Biochemist: The target is a type II toxin-antitoxin system VapC family toxin.

Its sequence is: MKILFDSHALFWFLYGDRRFSKRARAVIEADETISVASAVSVWEFANKFRLGKWPEANHIANFFLETMAEQGMEVLPISAPHAQRAGLIEGAHRDPFDRMLAAQSQIEQMPLVTADPAFKAFGIRTIW

The starting minibinder is: MSIEEEIEDIALRVSDIRRNYKRILRIYSEDGSIFVEFEDKNGNRKTAFLPKKLKKEVLRLLQ

Co-folded model of the target and the binder:
């Protein structure tokens, strides 16, 4: 089973935040689970680090691919179909990073690992 | 080399630790995962998750 991380869940998972769900961690740690990180997440880390909004993201922002390889995670690029869906999704949600993750979750048929209940409005499966 | 030193060598395969650490503070297990707490070169405490593959290597040393 392939699962897609949202950006904050990925950060919390990698850096030992105790708020990360035990249920989600059990799913991720299962041998049959393939974890997927989106290119949109490195964009979010790098952008927020540069702006001083997320100084803790220094390492992941600068060494994303190395970190993903260490974790055995697949990296999902942003395709034109992903971008089209993200721009067009119905709903009030305004964050372009979250809209991209929802679009990729829909198109690739991967549940999204997220603590944010707002993602349920996109009609995608979530894990937490 | 002691078992503790071998485990620390495994932890240094995590690039955030290797690039940024001043010293490793502790390595601990929580809910089936292994975490490494370290002091970075700026004196800040950080924690890093030990990837599944490296966790398996640590567990083999403890057999």
């Amino acid at each position: 089973m392939k699962i897609l991380f949202d950006s904050h869940a990925l950060f919390w998972f990698l850096y030992g935040d105790r708020r990360f769900s035990k249920r989600a961690r059990a799913v991720i740690e299962a041998d049959e689970t393939i974890s997927v990180a989106s290119a949109v997440s490195v964009w979010e880390f790098a952008n927020k680090f540069r702006l001083g909004k997320w100084p803790e993201a220094n390492h992941i922002a600068n060494f994303f691919l190395e970190t993903m390889a260490e974790q055995g995670m697949e990296v999902l690029p942003i395709s034109a179909p992903h971008a089209q869906r993200a721009g067009l999704i119905e709903g009030a949600h305004r964050d372009p990073f979250d809209r991209m993750l929802a679009a990729q979750s829909q198109i690739e048929q991967m549940p999204l690992v997220t603590a944010d209940p707002a993602f349920k409005a996109f009609g995608i499966r979530t894990i937490w | 080399m002691s078992i503790e030193e071998e485990i620390e060598d495994i932890a240094l395969r995590v690039s955030d630790i290797r690039r940024n650490y001043k010293r490793i503070l502790r390595i601990y297990s929580e809910d089936g995962s292994i975490f490494v707490e370290f002091e970075d070169k700026n004196g800040n405490r950080k924690t890093a998750f030990l990837p599944k593959k490296l966790k398996k290597e640590v567990l083999r040393l403890l057999q």

Structural biologist: Every structure here is modelled, and every verdict on binding is a prediction drawn from that model rather than a measurement.

Biochemist: The first mutant changes the binder's S to L at position 15 and F to Y at position 35. What happens?

Structural biologist: S15, in helix 2, hydrogen-bonds to target H59 and E70 and rests against E66, while F35, in strand 2, lies against target G16 and R25. The mutant is predicted to bind worse than the starting design, our baseline. No reliable bound arrangement emerges, and neither change can be blamed alone.

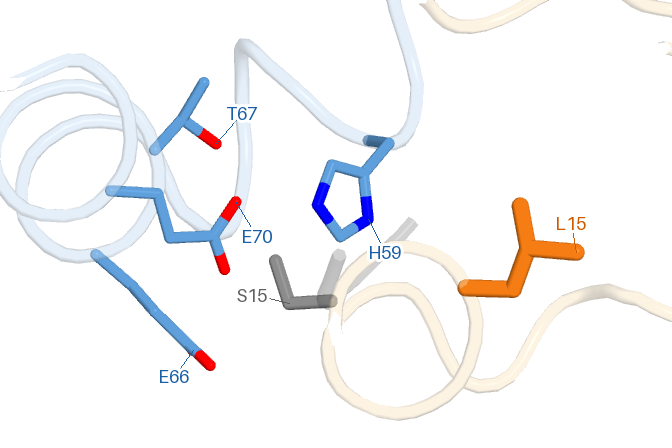
S to L at position 15, overlaid on the baseline near target H59, E66, T67 and E70, with the old side chain gray, the new one orange and target residues blue. Dashes in these pictures mark polar contacts in a single prediction; a bond that most other predictions lack is treated as absent in the text.

Biochemist: What about E to W at position 30 with P to Y at position 51?

Structural biologist: Binder E30, in strand 1, forms a salt bridge with target R18, and the loop residue P51 sits against target E70 and Q71. This pair is predicted to bind worse, with uncertain placement. Lost charge pairing or added bulk could be responsible.

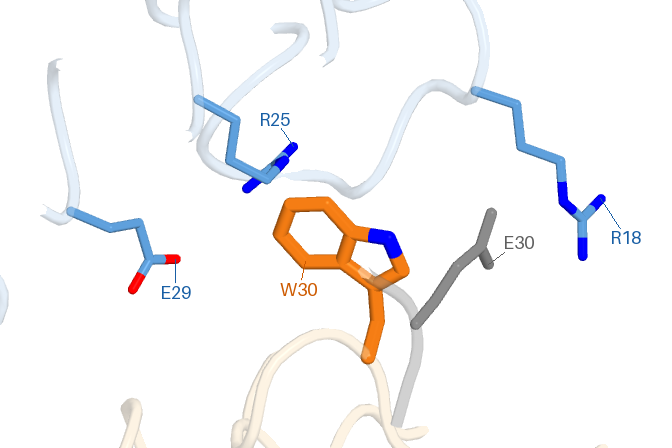
E to W at position 30, overlaid on the baseline near target R18, R25 and E29.

Biochemist: And R to K at position 19?

Structural biologist: R19, in helix 2, leans on target F63 and pairs with E66. Predicted binding is about the same, so the baseline stays. Lysine keeps both interactions, suggesting that either long, positive side chain serves. Elsewhere, binder K52 gains a hydrogen bond to the backbone of target T33.

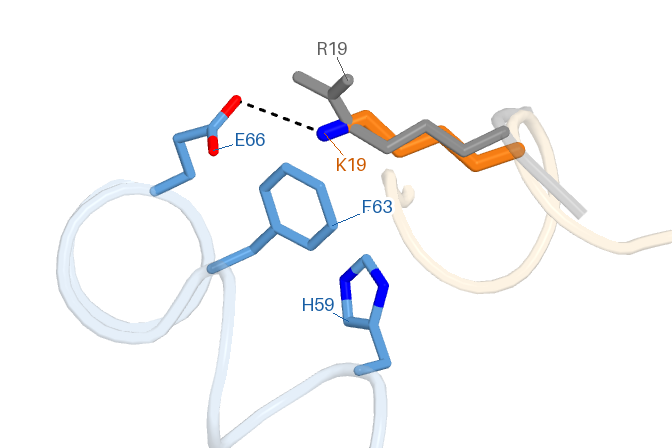
R to K at position 19, with target H59, F63 and E66.

Biochemist: How about S to W at position 33 plus K to I at position 52?

Structural biologist: S33, in strand 2, hydrogen-bonds to target E29. K52, in helix 3, touches that same glutamate and bonds to the target backbone at I28 and A30. The mutant is predicted to bind worse and has no dependable pose. Isoleucine cannot make lysine's side-chain hydrogen bonds, and tryptophan may crowd the site.

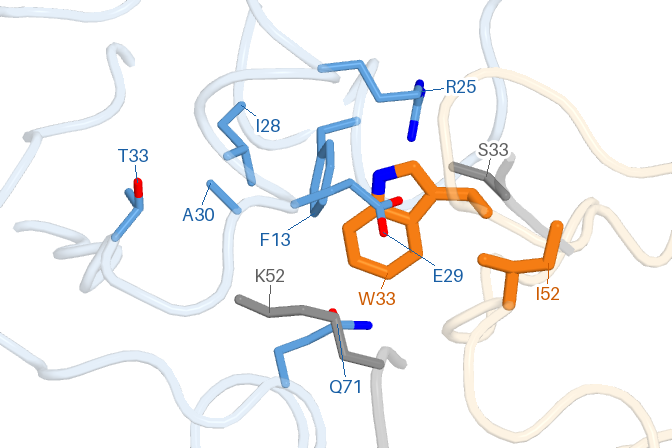
S to W at position 33 and K to I at position 52, overlaid on the baseline near target I28, E29 and A30.

Biochemist: What does S to H at position 15 do alone?

Structural biologist: It replaces the serine bonded to target H59 and E70, and is predicted to bind worse. The new contacts are uncertain, but together with the leucine mutant, this suggests the position suits a small polar residue.

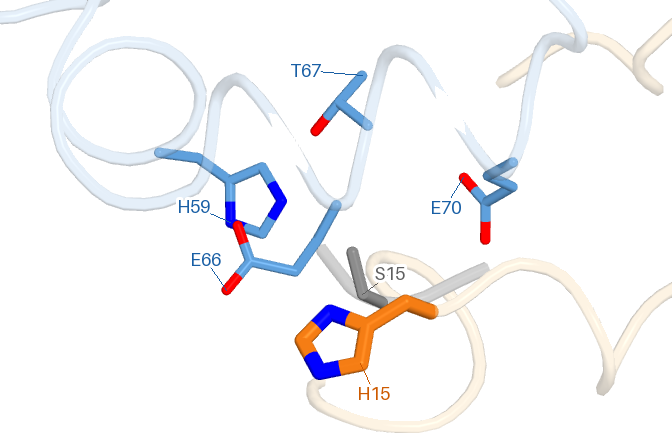
S to H at position 15, with target H59, E66, T67 and E70.

Biochemist: And P to G at position 51?

Structural biologist: Proline nestles against target E70 and Q71. With glycine, the design is predicted to bind worse and cannot be placed reliably. Removing the ring probably costs both contact surface and loop rigidity.

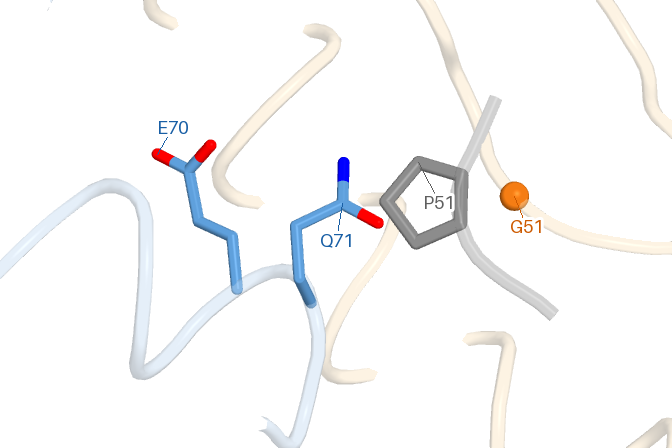
P to G at position 51, overlaid on the baseline near target E70 and Q71.

Biochemist: What follows from D to T at position 16?

Structural biologist: D16, in helix 2, touches target H59 and bonds to it through its own backbone. The mutant is predicted to bind about equally well and is not kept. Threonine adds contact with target Y15 and a side-chain hydrogen bond to H59, and binder K52 reaches target T33. However, binder S15 trades a bond to target E70 for one to E66, and binder S33 loses its bond to target E29, so gains and losses may cancel.

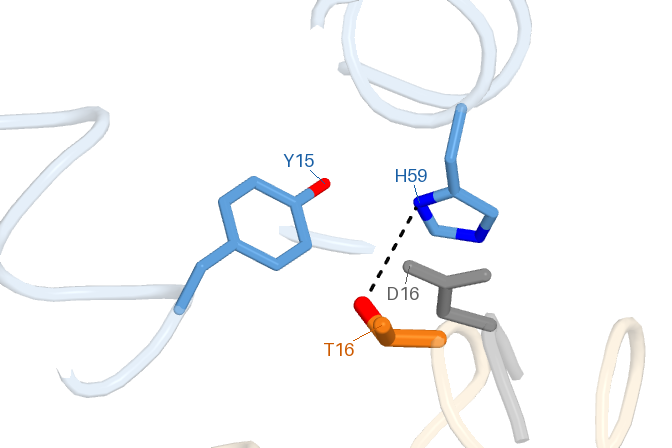
D to T at position 16, with target Y15 and H59.

Biochemist: What about N to I at position 20?

Structural biologist: N20, also in helix 2, only grazes target H59. The mutant is predicted to bind worse, with no trustworthy pose. So faint a contact does not explain that result.

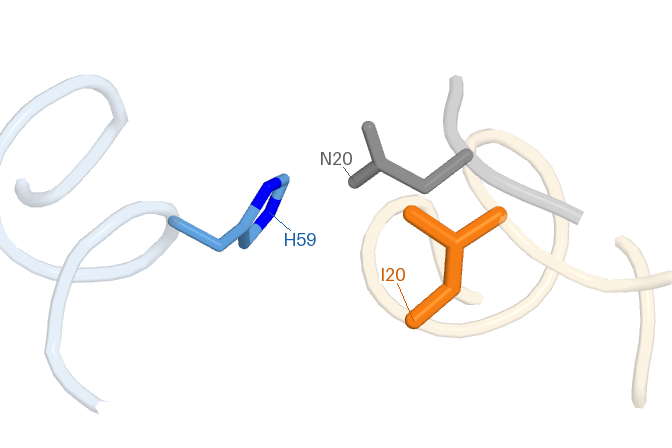
N to I at position 20, with target H59.

Biochemist: And R to N at position 19 with K to W at position 55?

Structural biologist: R19 contacts target F63 and E66, while K55, in helix 3, forms a salt bridge with target E29. This combination is predicted to bind worse. Its geometry is unresolved, but each change removes a positive charge facing a glutamate, a plausible cost.

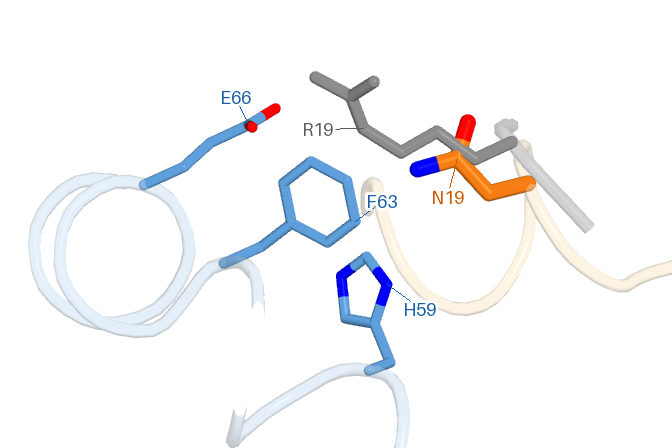
R to N at position 19, with target H59, F63 and E66.

Biochemist: How does P to R at position 51 fare with K to E at position 52?

Structural biologist: P51 meets target E70 and Q71, and K52 bonds to the target backbone beside E29. The mutant is predicted to bind worse, without a clear docking arrangement. Glutamate cannot donate those hydrogen bonds and may be repelled by target E29, though losing proline could also contribute.

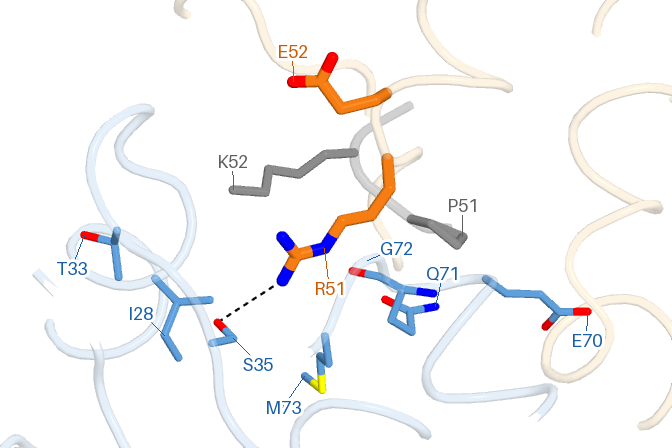
P to R at position 51 and K to E at position 52, with target I28, T33, E70 and Q71.

Biochemist: What about R to I at position 18?

Structural biologist: The binder's R18, in helix 2, forms a salt bridge with target E66. The isoleucine version is predicted to bind worse, and its placement is doubtful. The likely reason is that a short hydrocarbon cannot replace that charge pairing.

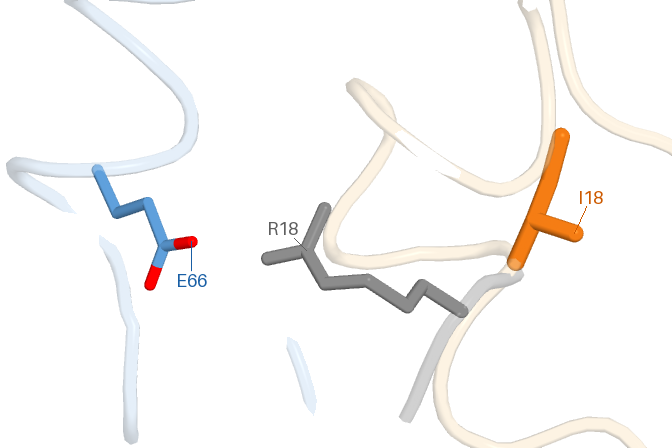
R to I at position 18, overlaid on the baseline near target E66.

Biochemist: And E to A at position 6 with F to Y at position 49?

Structural biologist: E6, in helix 1, has no consistent contact with the target. F49, in strand 3, sits among target F13, L14, E29 and Q71, bonding backbone to backbone with L14. This mutant is predicted to bind far better, and both changes enter the baseline. Y49 keeps those contacts and adds a hydrogen bond to target E29, while A6 still makes no lasting contact. The new hydroxyl is a plausible explanation, but neither change is tested alone.

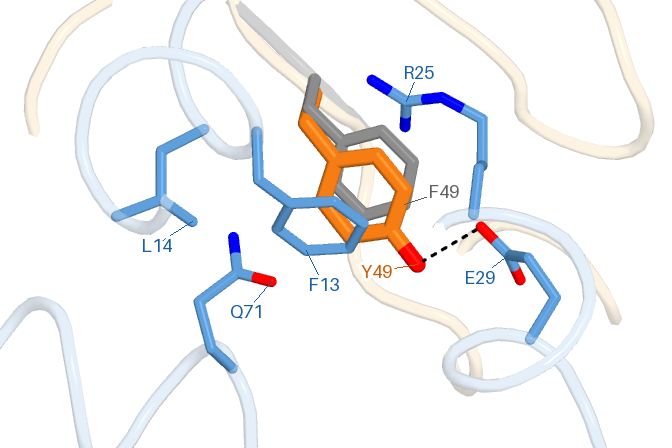
F to Y at position 49, with target F13, L14, R25, E29 and Q71.

Biochemist: What does D to F at position 16 do on that baseline?

Structural biologist: Here D16 hydrogen-bonds to target Y15, alongside its contacts with H59. The mutant is predicted to bind better and becomes the baseline. F16 lies against both target rings and keeps its backbone bond to H59. Covering both may be what matters, since threonine also reaches target Y15 in the earlier background without a predicted gain.

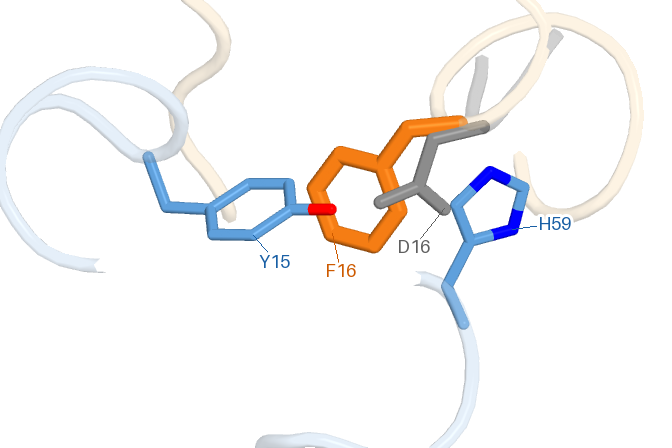
D to F at position 16, with target Y15 and H59.

Biochemist: How about F to Y at position 16 with F to I at position 35?

Structural biologist: F16 covers target Y15 and H59, and F35 covers target G16 and R25. The mutant is predicted to bind far worse, with no credible pose. Branched isoleucine may fit poorly where a flat ring lies over glycine, or the added hydroxyl may be unwelcome at position 16. The effects cannot be separated.

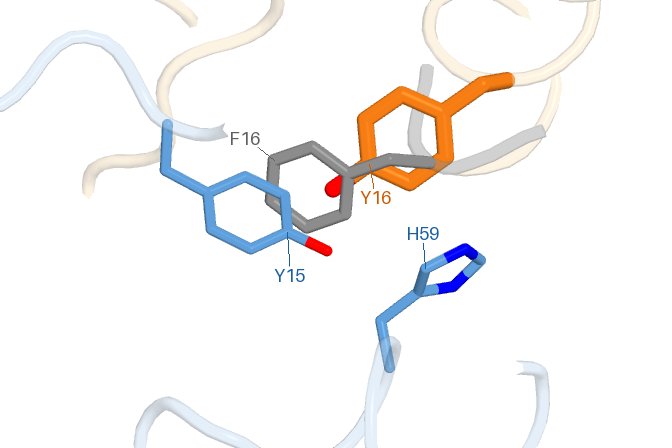
F to Y at position 16, overlaid on the baseline near target Y15 and H59.

Biochemist: And F to Y at position 35 with Y to R at position 49?

Structural biologist: F35 rests on target G16 and R25, while Y49 contacts target F13, L14, E29 and Q71. Predicted binding is essentially unchanged, so the baseline stays. Y35 keeps its packing and adds hydrogen bonds to target R25 and the F13 backbone. R49 still meets target F13 and L14, forms a salt bridge with E29 and hydrogen-bonds to Q71. Binder T47 also picks up target Y15. These additions may offset losing the ring at position 49. Tolerance of Y35 here hints that leucine is the problem in the first mutant, although the backgrounds differ.

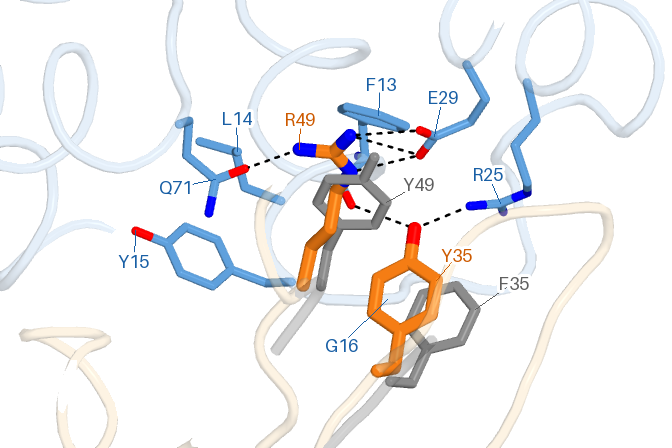
F to Y at position 35 and Y to R at position 49, with target F13, L14, G16, R25, E29 and Q71.

Biochemist: What about V to L at position 14?

Structural biologist: V14, in a loop, just brushes target E70. The mutant is predicted to bind about as well and is not kept. Leucine only skims target E70 and Q71, which probably explains the lack of effect. Binder Y49 gains a backbone hydrogen bond to target Q71, while binder P51 loses contact with target E70.

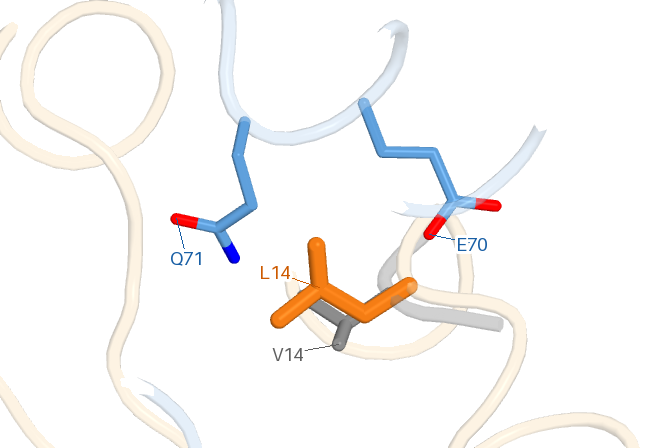
V to L at position 14, with target E70 and Q71.

Biochemist: Which design comes out best overall?

Structural biologist: The one carrying E to A at position 6, D to F at position 16 and F to Y at position 49. It is predicted to bind far better than the start, with a confidently modelled interface.

Its sequence is: MSIEEAIEDIALRVSFIRRNYKRILRIYSEDGSIFVEFEDKNGNRKTAYLPKKLKKEVLRLLQ

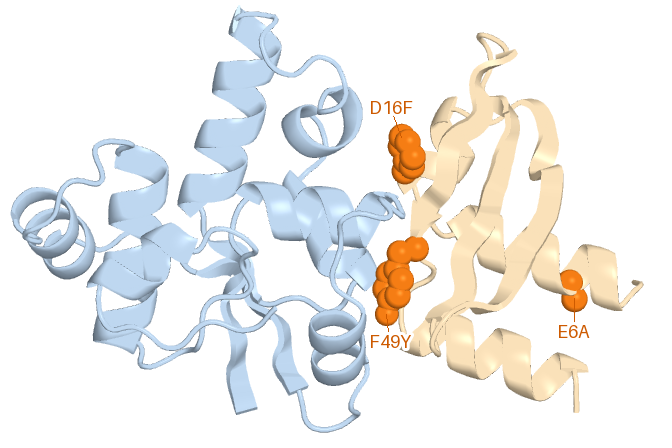
The final complex, with the target pale blue, the binder pale orange and side chains that differ from the start as orange spheres.

Biochemist: So what does this target want from a binder?

Structural biologist: The predictions favor aromatic packing supported by positive charges. On the binder, that means phenylalanine at position 16 against target Y15 and H59, and a flat ring at position 35 over target G16 and R25. Position 49 appears to suit a side chain that lies against target F13 and L14 while bonding to E29, as tyrosine does, or arginine when paired with binder Y35.

They also favor long, positive residues at binder positions 18 and 19 facing target E66, a small serine at 15 and proline at 51. Keeping binder S33, K52 and K55 around target E29 looks prudent, though that evidence comes from paired changes. The predictions argue against bulk at position 15, glycine at 51, isoleucine at 18 or 20, and stripping positive charge from beside the target's glutamates.